Biochemist: The target is a thioredoxin family protein from Bdellovibrionales, possibly just one domain of it: MADYKLVYFRGCPNYLPAEELLRSAGVKFESVCQDDLSNSDPLKNYSSPTLLINNKIVFGSEAVGGGCSMPLPSKEELLKILET

The starting nanobody, numbered sequentially along its chain, is: QVQLQESGGGLVEAGGSLRLSCLGSGLISDRQKVGWFRQAPGKEREFVASINFFLDRTNYADSVKGRFTISRDNAKNTVYLQMSSLKPEDTAVYYCAGKELGEPYVWGQGTQVTVSS

Predicted starting complex, target first:
């Protein structure tokens, strides 16, 4: 039911760890590569990687130029965020 | 400001059924969770049932398992509590509550359920 999007840019070293995190949590999601989007697409305005559920940030940021340096939550932290 | 409106409460004999409805001012399905709580006179508010929309899971208090069912109708923007096999101990004001990610619950005004023997 909820719409999960994992937003990233190509070459981000944290994309594959984020993908694995989501798979290990057992959630269905869509990966969205920002490089494939038009310059006007609002999804280009997120750091990489950012997880959106129903267009709300679960981890990541809206910060322009946020890059790919932000640490990911652990599986336990992610599930706690989603539970609480 | 999101507001929740409960309906469907009333007087019912023991063994009977009622269905409560919770309608939100915004899309209920955009919430992280929506739940039902109840408060009997002189007691603390207690959890009854919830839907977690992020994990697609329902939870129930032990006292209502097998008798109550929480459900949703996205087309009507409504969450329901189907109550069956009602007991006098189920008598309470029932509250619908919803929360966003990282925020406290926002509460409705409540609807009275009275179960007579």
């Amino acid at each position: 039911m909820a719409d999960y999007k994992l937003v990233y840019f190509r070459g981000c070293p944290n994309y594959l760890p984020a993908e694995e995190l989501l798979r290990s949590a057992g959630v269905k999601f869509e990966s969205v590569c920002q490089d494939d989007l038009s310059n006007s697409d609002p999804l280009k305005n997120y750091s990489s990687p950012t997880l959106l559920i129903n267009n709300k940030i679960v981890f990541g940021s809206e910060a322009v130029g946020g890059g790919c340096s932000m640490p990911l939550p652990s599986k336990e932290e992610l599930l706690k965020i989603l539970e609480t | 400001q999101v507001q929740l409106q409960e309906s469907g409460g009333g007087l019912v004999e023991a063994g009977g059924s009622l269905r409560l409805s919770c309608l939100g001012s915004g899309l209920i399905s955009d919430r992280q969770k929506v739940g039902w709580f109840r408060q009997a006179p002189g007691k603390e508010r207690e959890f009854v049932a919830s839907i977690n929309f992020f994990l697609d899971r329902t939870n129930y208090a032990d006292s209502v398992k097998g008798r109550f069912t929480i459900s949703r109708d996205n087309a009507k923007n409504t969450v329901y509590l189907q109550m069956s096999s009602l007991k006098p101990e189920d008598t309470a004001v029932y509250y619908c509550a919803g929360k966003e990610l990282g925020e406290p619950y926002v509460w409705g005004q409540g609807t009275q359920v009275t179960v007579s023997s």

Structural biologist: All the structures and binding effects here come from computation rather than measurement.

Biochemist: The first step makes Q32G, L55Y and E100Y in the nanobody. Its Gln32, in CDR1, hydrogen-bonds to the target backbone at Ile81 and Leu82. Leu55, in CDR2, rests against Leu82 and Glu83, and Glu100, in CDR3, forms a salt bridge with Lys56. Do these mutations weaken predicted binding?

Structural biologist: Yes, greatly, and the variant has no reliable placement. Glycine has no side chain for hydrogen bonding and tyrosine lacks glutamate's charge, so several interactions may go at once.

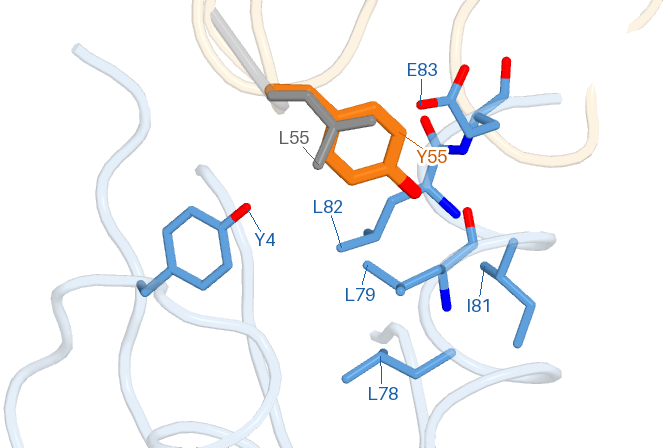
L55Y is overlaid on the earlier pose near target Leu82 and Glu83, with the old side chain gray, the new one orange and target residues blue. Throughout, dashed lines are the polar contacts of just the one model drawn; the text follows the consensus of the predictions, so the two can differ.

Biochemist: Next, Q32K changes that backbone-binding glutamine, and G102R replaces a CDR3 glycine with no stable contact. Is this a stronger or weaker candidate?

Structural biologist: Much weaker, the prediction suggests. Its position is uncertain, so contacts cannot explain the loss.

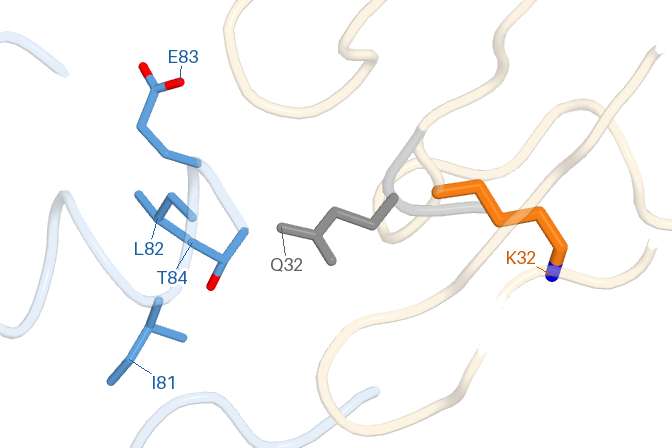
Q32K is overlaid on the earlier pose beside target Ile81 through Thr84.

Biochemist: Q32P comes with D56G and K99R. The nanobody's Asp56 grazes target Met1, and its Lys99 hydrogen-bonds to the backbone of Thr84. How does affinity change?

Structural biologist: It is predicted to fall sharply, with no dependable pose. Proline cannot donate a hydrogen bond and may distort CDR1, though the other mutations could contribute.

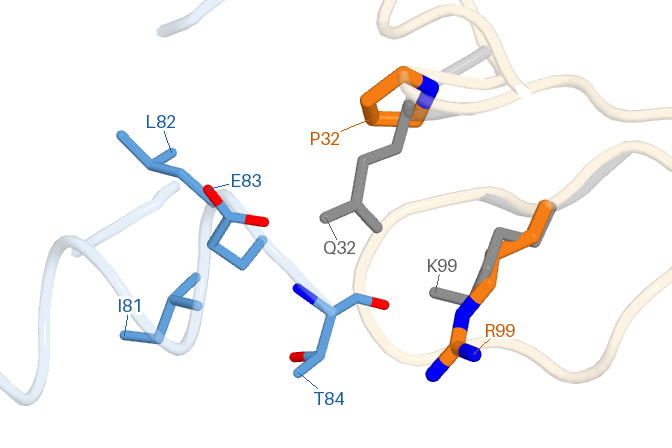
Q32P and K99R are overlaid on the earlier pose near target Ile81 through Thr84.

Biochemist: Q32Y and L55H alter two residues that meet target Leu82. Do they weaken binding?

Structural biologist: Yes, by a lot in the prediction, which finds no convincing arrangement. Histidine is flatter and more polar than leucine, and may cover Leu82 poorly.

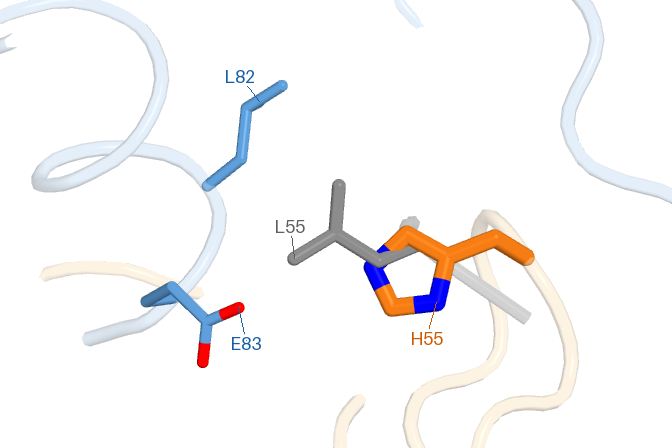
L55H is overlaid on the earlier pose beside target Leu82 and Glu83.

Biochemist: Now take N52S, L55G and E100D. Asn52, in CDR2, hydrogen-bonds to the backbone of target Leu82, while the other two make the packing and salt bridge already described. Stronger or weaker?

Structural biologist: Far weaker, as computed, and the pose is unresolved. Aspartate keeps the charge, but serine shortens the reach and glycine removes the packing side chain, so I suspect CDR2.

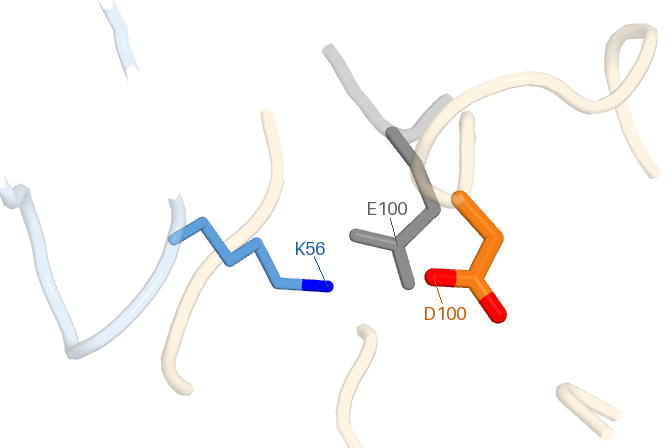
E100D is overlaid on the earlier pose next to target Lys56.

Biochemist: N52S returns with L55S and R57H. The nanobody's Arg57 forms a salt bridge with Glu83. What happens to affinity?

Structural biologist: The prediction drops steeply, without a trustworthy pose. Serine offers little nonpolar surface and histidine is mostly uncharged, so CDR2 plausibly loses its hold on the target's last helix.

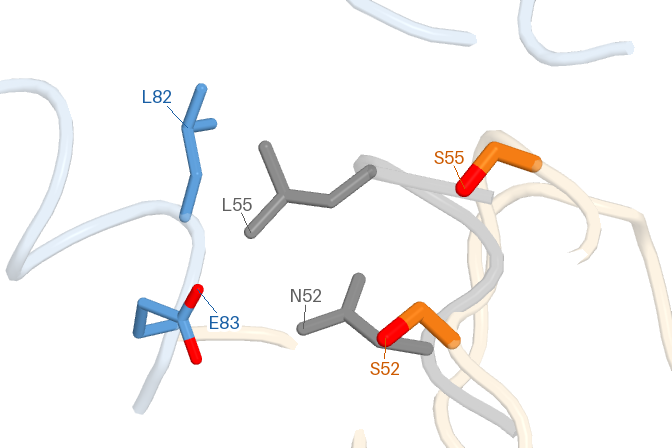
L55S and N52S are overlaid on the earlier pose near target Leu82 and Glu83.

Biochemist: Then come D30E, E100R and L101E. The nanobody's Asp30 brushes target Asn54, Glu100 pairs with Lys56, and Leu101 lies against Val58 and Ile81. Is binding weakened?

Structural biologist: Yes, severely, according to the prediction. No pose is secure, but arginine would face a like charge at Lys56, and glutamate at 101 would put charge against nonpolar side chains.

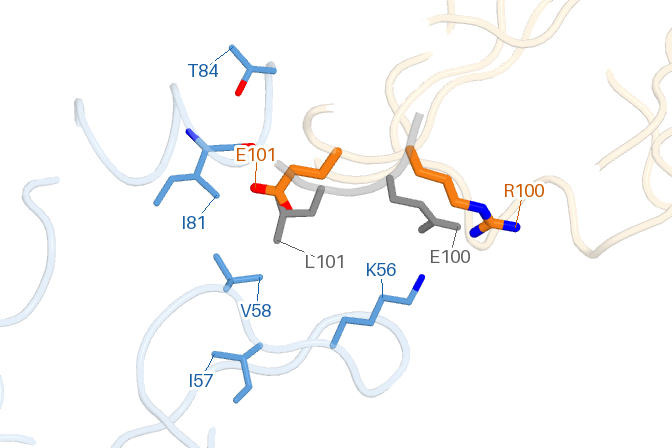
L101E and E100R are shown with target Lys56, Val58 and Ile81.

Biochemist: Q32K with K99R changes residues that bond to the target backbone at Ile81, Leu82 and Thr84. Which way does this candidate go?

Structural biologist: It is predicted to be much weaker and cannot be placed reliably. Arginine's broader tip might fit poorly by Thr84, but neither mutation is isolated.

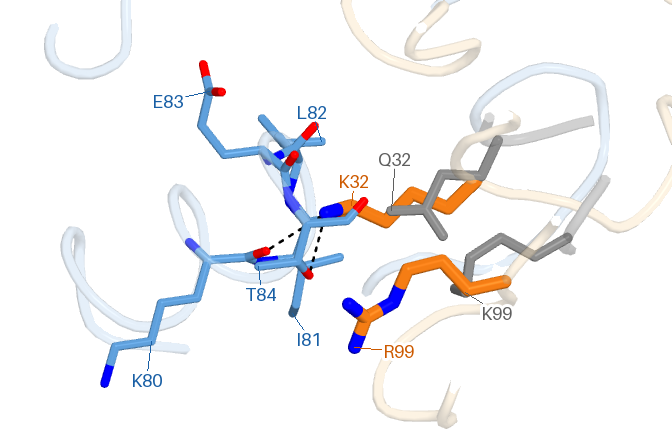
Q32K and K99R are shown beside target Lys80 through Thr84.

Biochemist: What do D30Y, F53I and E100D do to affinity? The nanobody's Asp30 and Phe53 only skim Asn54 and Ala2, respectively, while Glu100 pairs with Lys56.

Structural biologist: They lower it in the prediction, plainly though less drastically. The pose is again uncertain, and the old contacts offer no clear explanation.

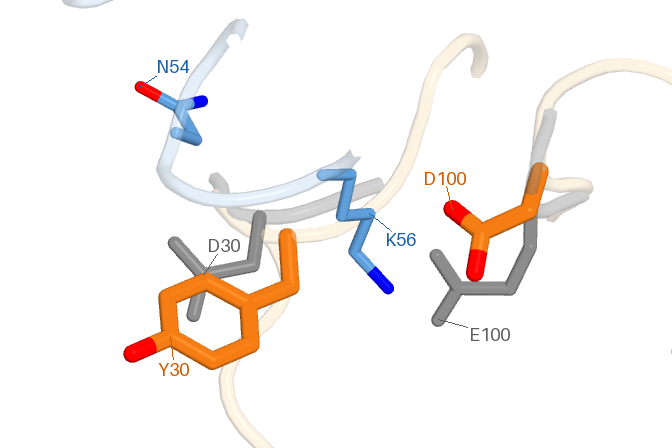
D30Y and E100D are overlaid on the earlier pose near target Asn54 and Lys56.

Biochemist: S29P replaces a CDR1 serine that just reaches target Asn54, while L55Y and L101H replace the leucines against Leu82 and Val58. Does that weaken binding?

Structural biologist: Yes, a large loss is predicted, with no settled pose. Rings with polar groups may fit these patches less well than leucines, and proline may bend the loop.

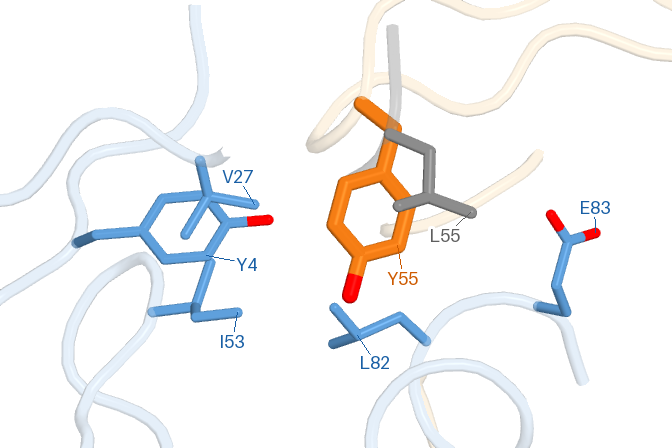
L55Y is overlaid on the earlier pose among target Tyr4, Val27, Leu82 and Glu83.

Biochemist: Next are F54Y, E100D and G102R. The nanobody's Phe54 sits against Ile53 and Leu82, with its backbone hydrogen-bonded to Tyr4. Glu100 pairs with Lys56, and Gly102 has no lasting contact. Stronger or weaker?

Structural biologist: Stronger, the prediction says, so all three carry forward into the running best. Tyr54 keeps the Tyr4 bond and Ile53 packing, though not the Leu82 contact. Asp100 keeps the salt bridge, Arg102 hydrogen-bonds to the backbone of Val58, and Lys99 now leans on Thr84. The added bond to the target's strand may help, but E100D and G102R each appeared in losing combinations, so the credit is shared.

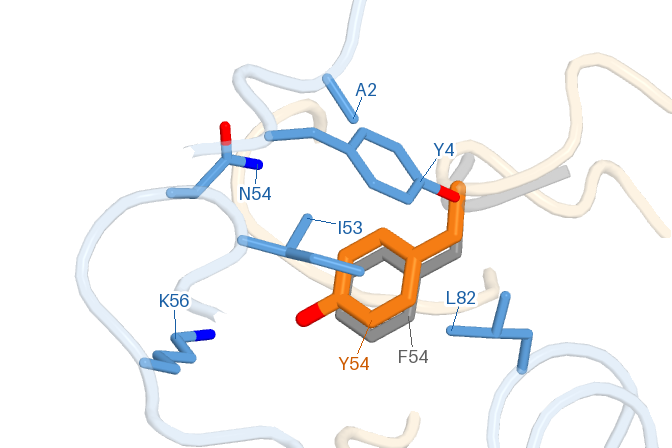
F54Y is shown among target Ala2, Tyr4, Ile53 and Leu82.

Biochemist: On that design come D30N, Q32K and F53W. Asp30 now makes a backbone hydrogen bond with target Lys56, Gln32 still bonds to Ile81 and Leu82, and Phe53 grazes Ala2. How does affinity respond?

Structural biologist: Predicted affinity falls. The nanobody shifts, and none of the new residues holds a stable contact. Tryptophan's bulk or the lost charge at 30 could be responsible.

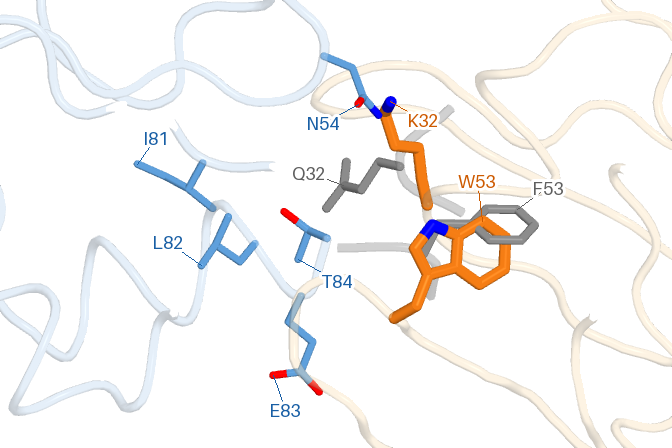
Q32K and F53W are shown with target Asn54 and Ile81 through Thr84.

Biochemist: D56H replaces the aspartate that brushes target Met1, and R102Y the arginine bonded to the backbone of Val58. Do they weaken binding?

Structural biologist: Yes, in the prediction. His56 has no consistent contact, and Tyr102 meets Ile81 without the Val58 bond. Tyr54 gains packing with Ala2, and Leu101 with Lys56, but Asp100 loses its salt bridge. The lost polar interactions may outweigh the new packing.

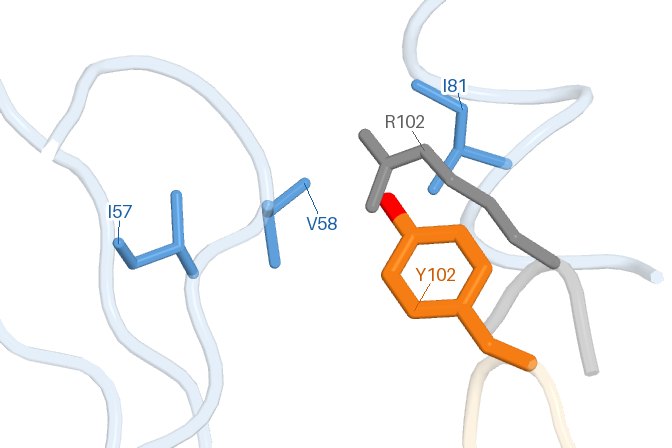
R102Y is shown beside target Ile57, Val58 and Ile81.

Biochemist: Now pair R102Y with Q32K, again starting from Arg102 bonded to Val58 and Gln32 to Ile81 and Leu82. Is that candidate stronger or weaker?

Structural biologist: It is computed to be stronger and becomes the running best. Lys32 hydrogen-bonds to the backbone of Ile81 and Thr84 and lies along Leu82 and Thr84, though Lys99 stops packing there. Tyr102 both bonds to the Val58 backbone and contacts Ile81. Lysine probably suits the exposed carbonyls where the helix ends, while tyrosine combines hydrogen bonding with nonpolar surface. Both mutations lost in other company, so context evidently matters.

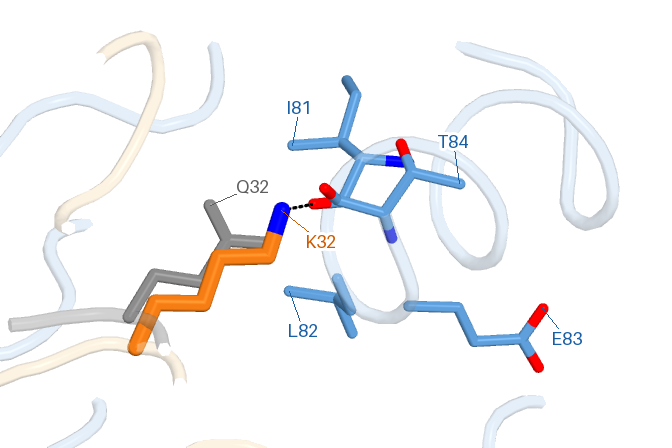
Q32K is shown against target Ile81, Leu82, Glu83 and Thr84.

Biochemist: R31L alone changes a CDR1 arginine that has no steady hold on the target. What does it do to affinity?

Structural biologist: It raises the predicted affinity, and Leu31 joins the running best. The leucine makes no stable contact either, although Asp100 gains packing against Lys56. The gain belongs to this mutation, but its own contacts don't explain it; an indirect effect on loop shape is possible.

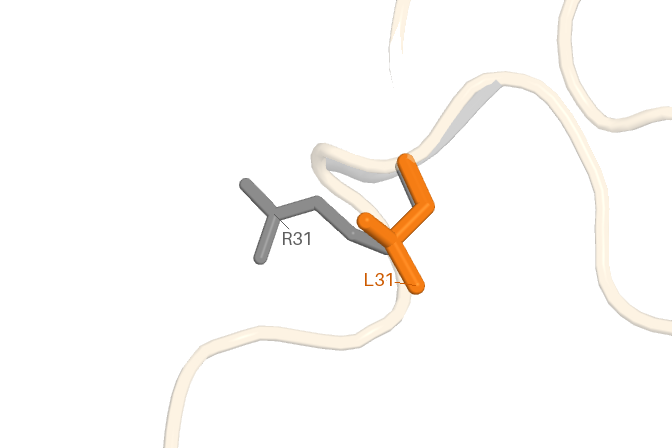
R31L is shown with no target residue close enough to draw.

Biochemist: Consider D30G, K32R and F53Y. Asp30 lightly touches target Asn54 and Lys56, Lys32 bonds to the backbone of Ile81 and Thr84, and Phe53 skims Ala2. Is binding weakened?

Structural biologist: Yes, the computed loss is large. Arg32 keeps those bonds and nestles against Leu82 and Thr84, while Gly30 grazes Asn54, and Tyr53 grazes Met1 and Ala2. The nanobody's Lys33, however, loses its hydrogen bond to the Glu83 backbone. A looser or more crowded CDR1 might explain that, though the contact changes look small for such a drop.

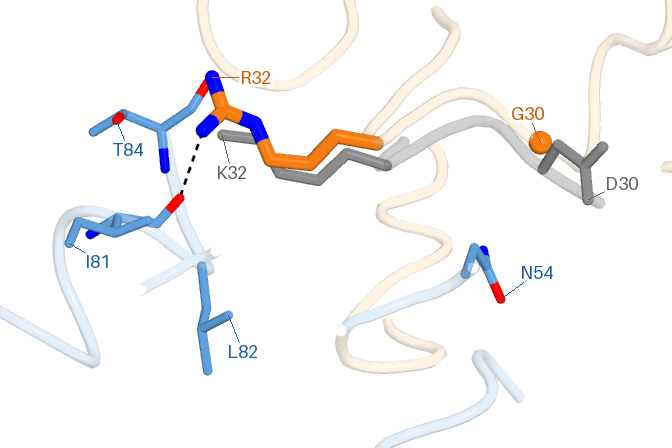
K32R and D30G are shown with target Asn54, Ile81, Leu82 and Thr84.

Biochemist: N52I and L55F replace the asparagine bonded to the Leu82 backbone and the leucine against Leu82 and Glu83. Stronger or weaker?

Structural biologist: Far weaker, by prediction, with no credible pose. Isoleucine's side chain cannot hydrogen-bond, and phenylalanine may be the wrong shape despite being nonpolar.

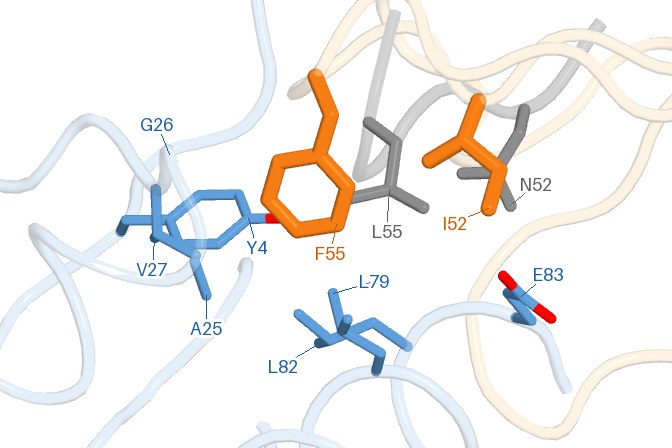
L55F and N52I are shown near target Tyr4, Val27, Leu82 and Glu83.

Biochemist: L55Y changes that same leucine, and Y102G removes the tyrosine now hydrogen-bonded to the backbone of target Ile57 and Val58. How does affinity change?

Structural biologist: It is expected to fall steeply, and the placement becomes uncertain. The pair may disturb the hold on helix and strand together.

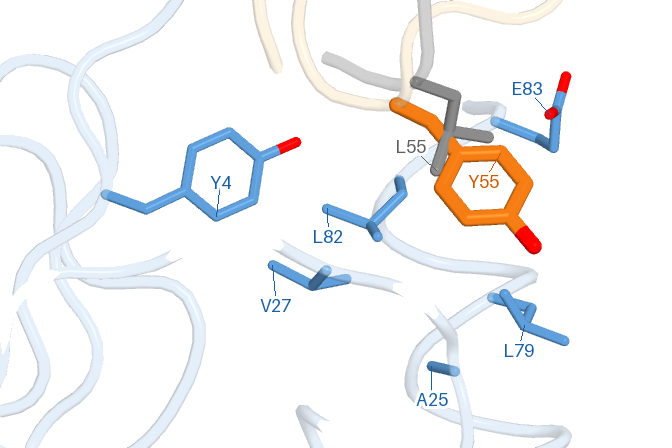
L55Y is shown among target Tyr4, Val27, Leu79, Leu82 and Glu83.

Biochemist: Which design is best overall?

Structural biologist: The one carrying R31L, Q32K, F54Y, E100D and G102Y, with a confidently modelled interface and far better predicted binding than the start: QVQLQESGGGLVEAGGSLRLSCLGSGLISDLKKVGWFRQAPGKEREFVASINFYLDRTNYADSVKGRFTISRDNAKNTVYLQMSSLKPEDTAVYYCAGKDLYEPYVWGQGTQVTVSS

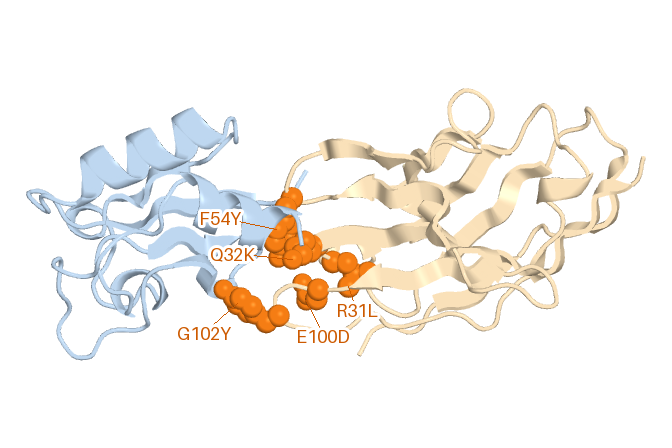
The final complex shows the target in pale blue, the nanobody in pale orange and the side chains that differ from the start as orange spheres.

Biochemist: So what does this target want from a binder?

Structural biologist: The predictions favor hydrogen-bond donors around the end of its last helix, Ile81 through Thr84, supplied by the nanobody's Lys32, Lys33 and Asn52. Leu55 covers Leu82 and Glu83, and the positive Arg57 pairs with Glu83. An aromatic at 54 lies against Ala2, Ile53 and Leu82, its backbone bonded to Tyr4. Along the target's strand, they favor an acid at 100 for Lys56, with Leu101 packing alongside, and tyrosine at 102 bonding to the Ile57 and Val58 backbone. Away from the contacts, leucine is preferred to arginine at 31.

They disfavor replacing Leu55, whether with something smaller or a ring, and losing Asn52, the acid at 100 or Leu101. Variants that changed Asp30, Phe53, Asp56 or Lys99 also fared worse. All those losses came from combined mutations, so they are cautions rather than verdicts on single residues.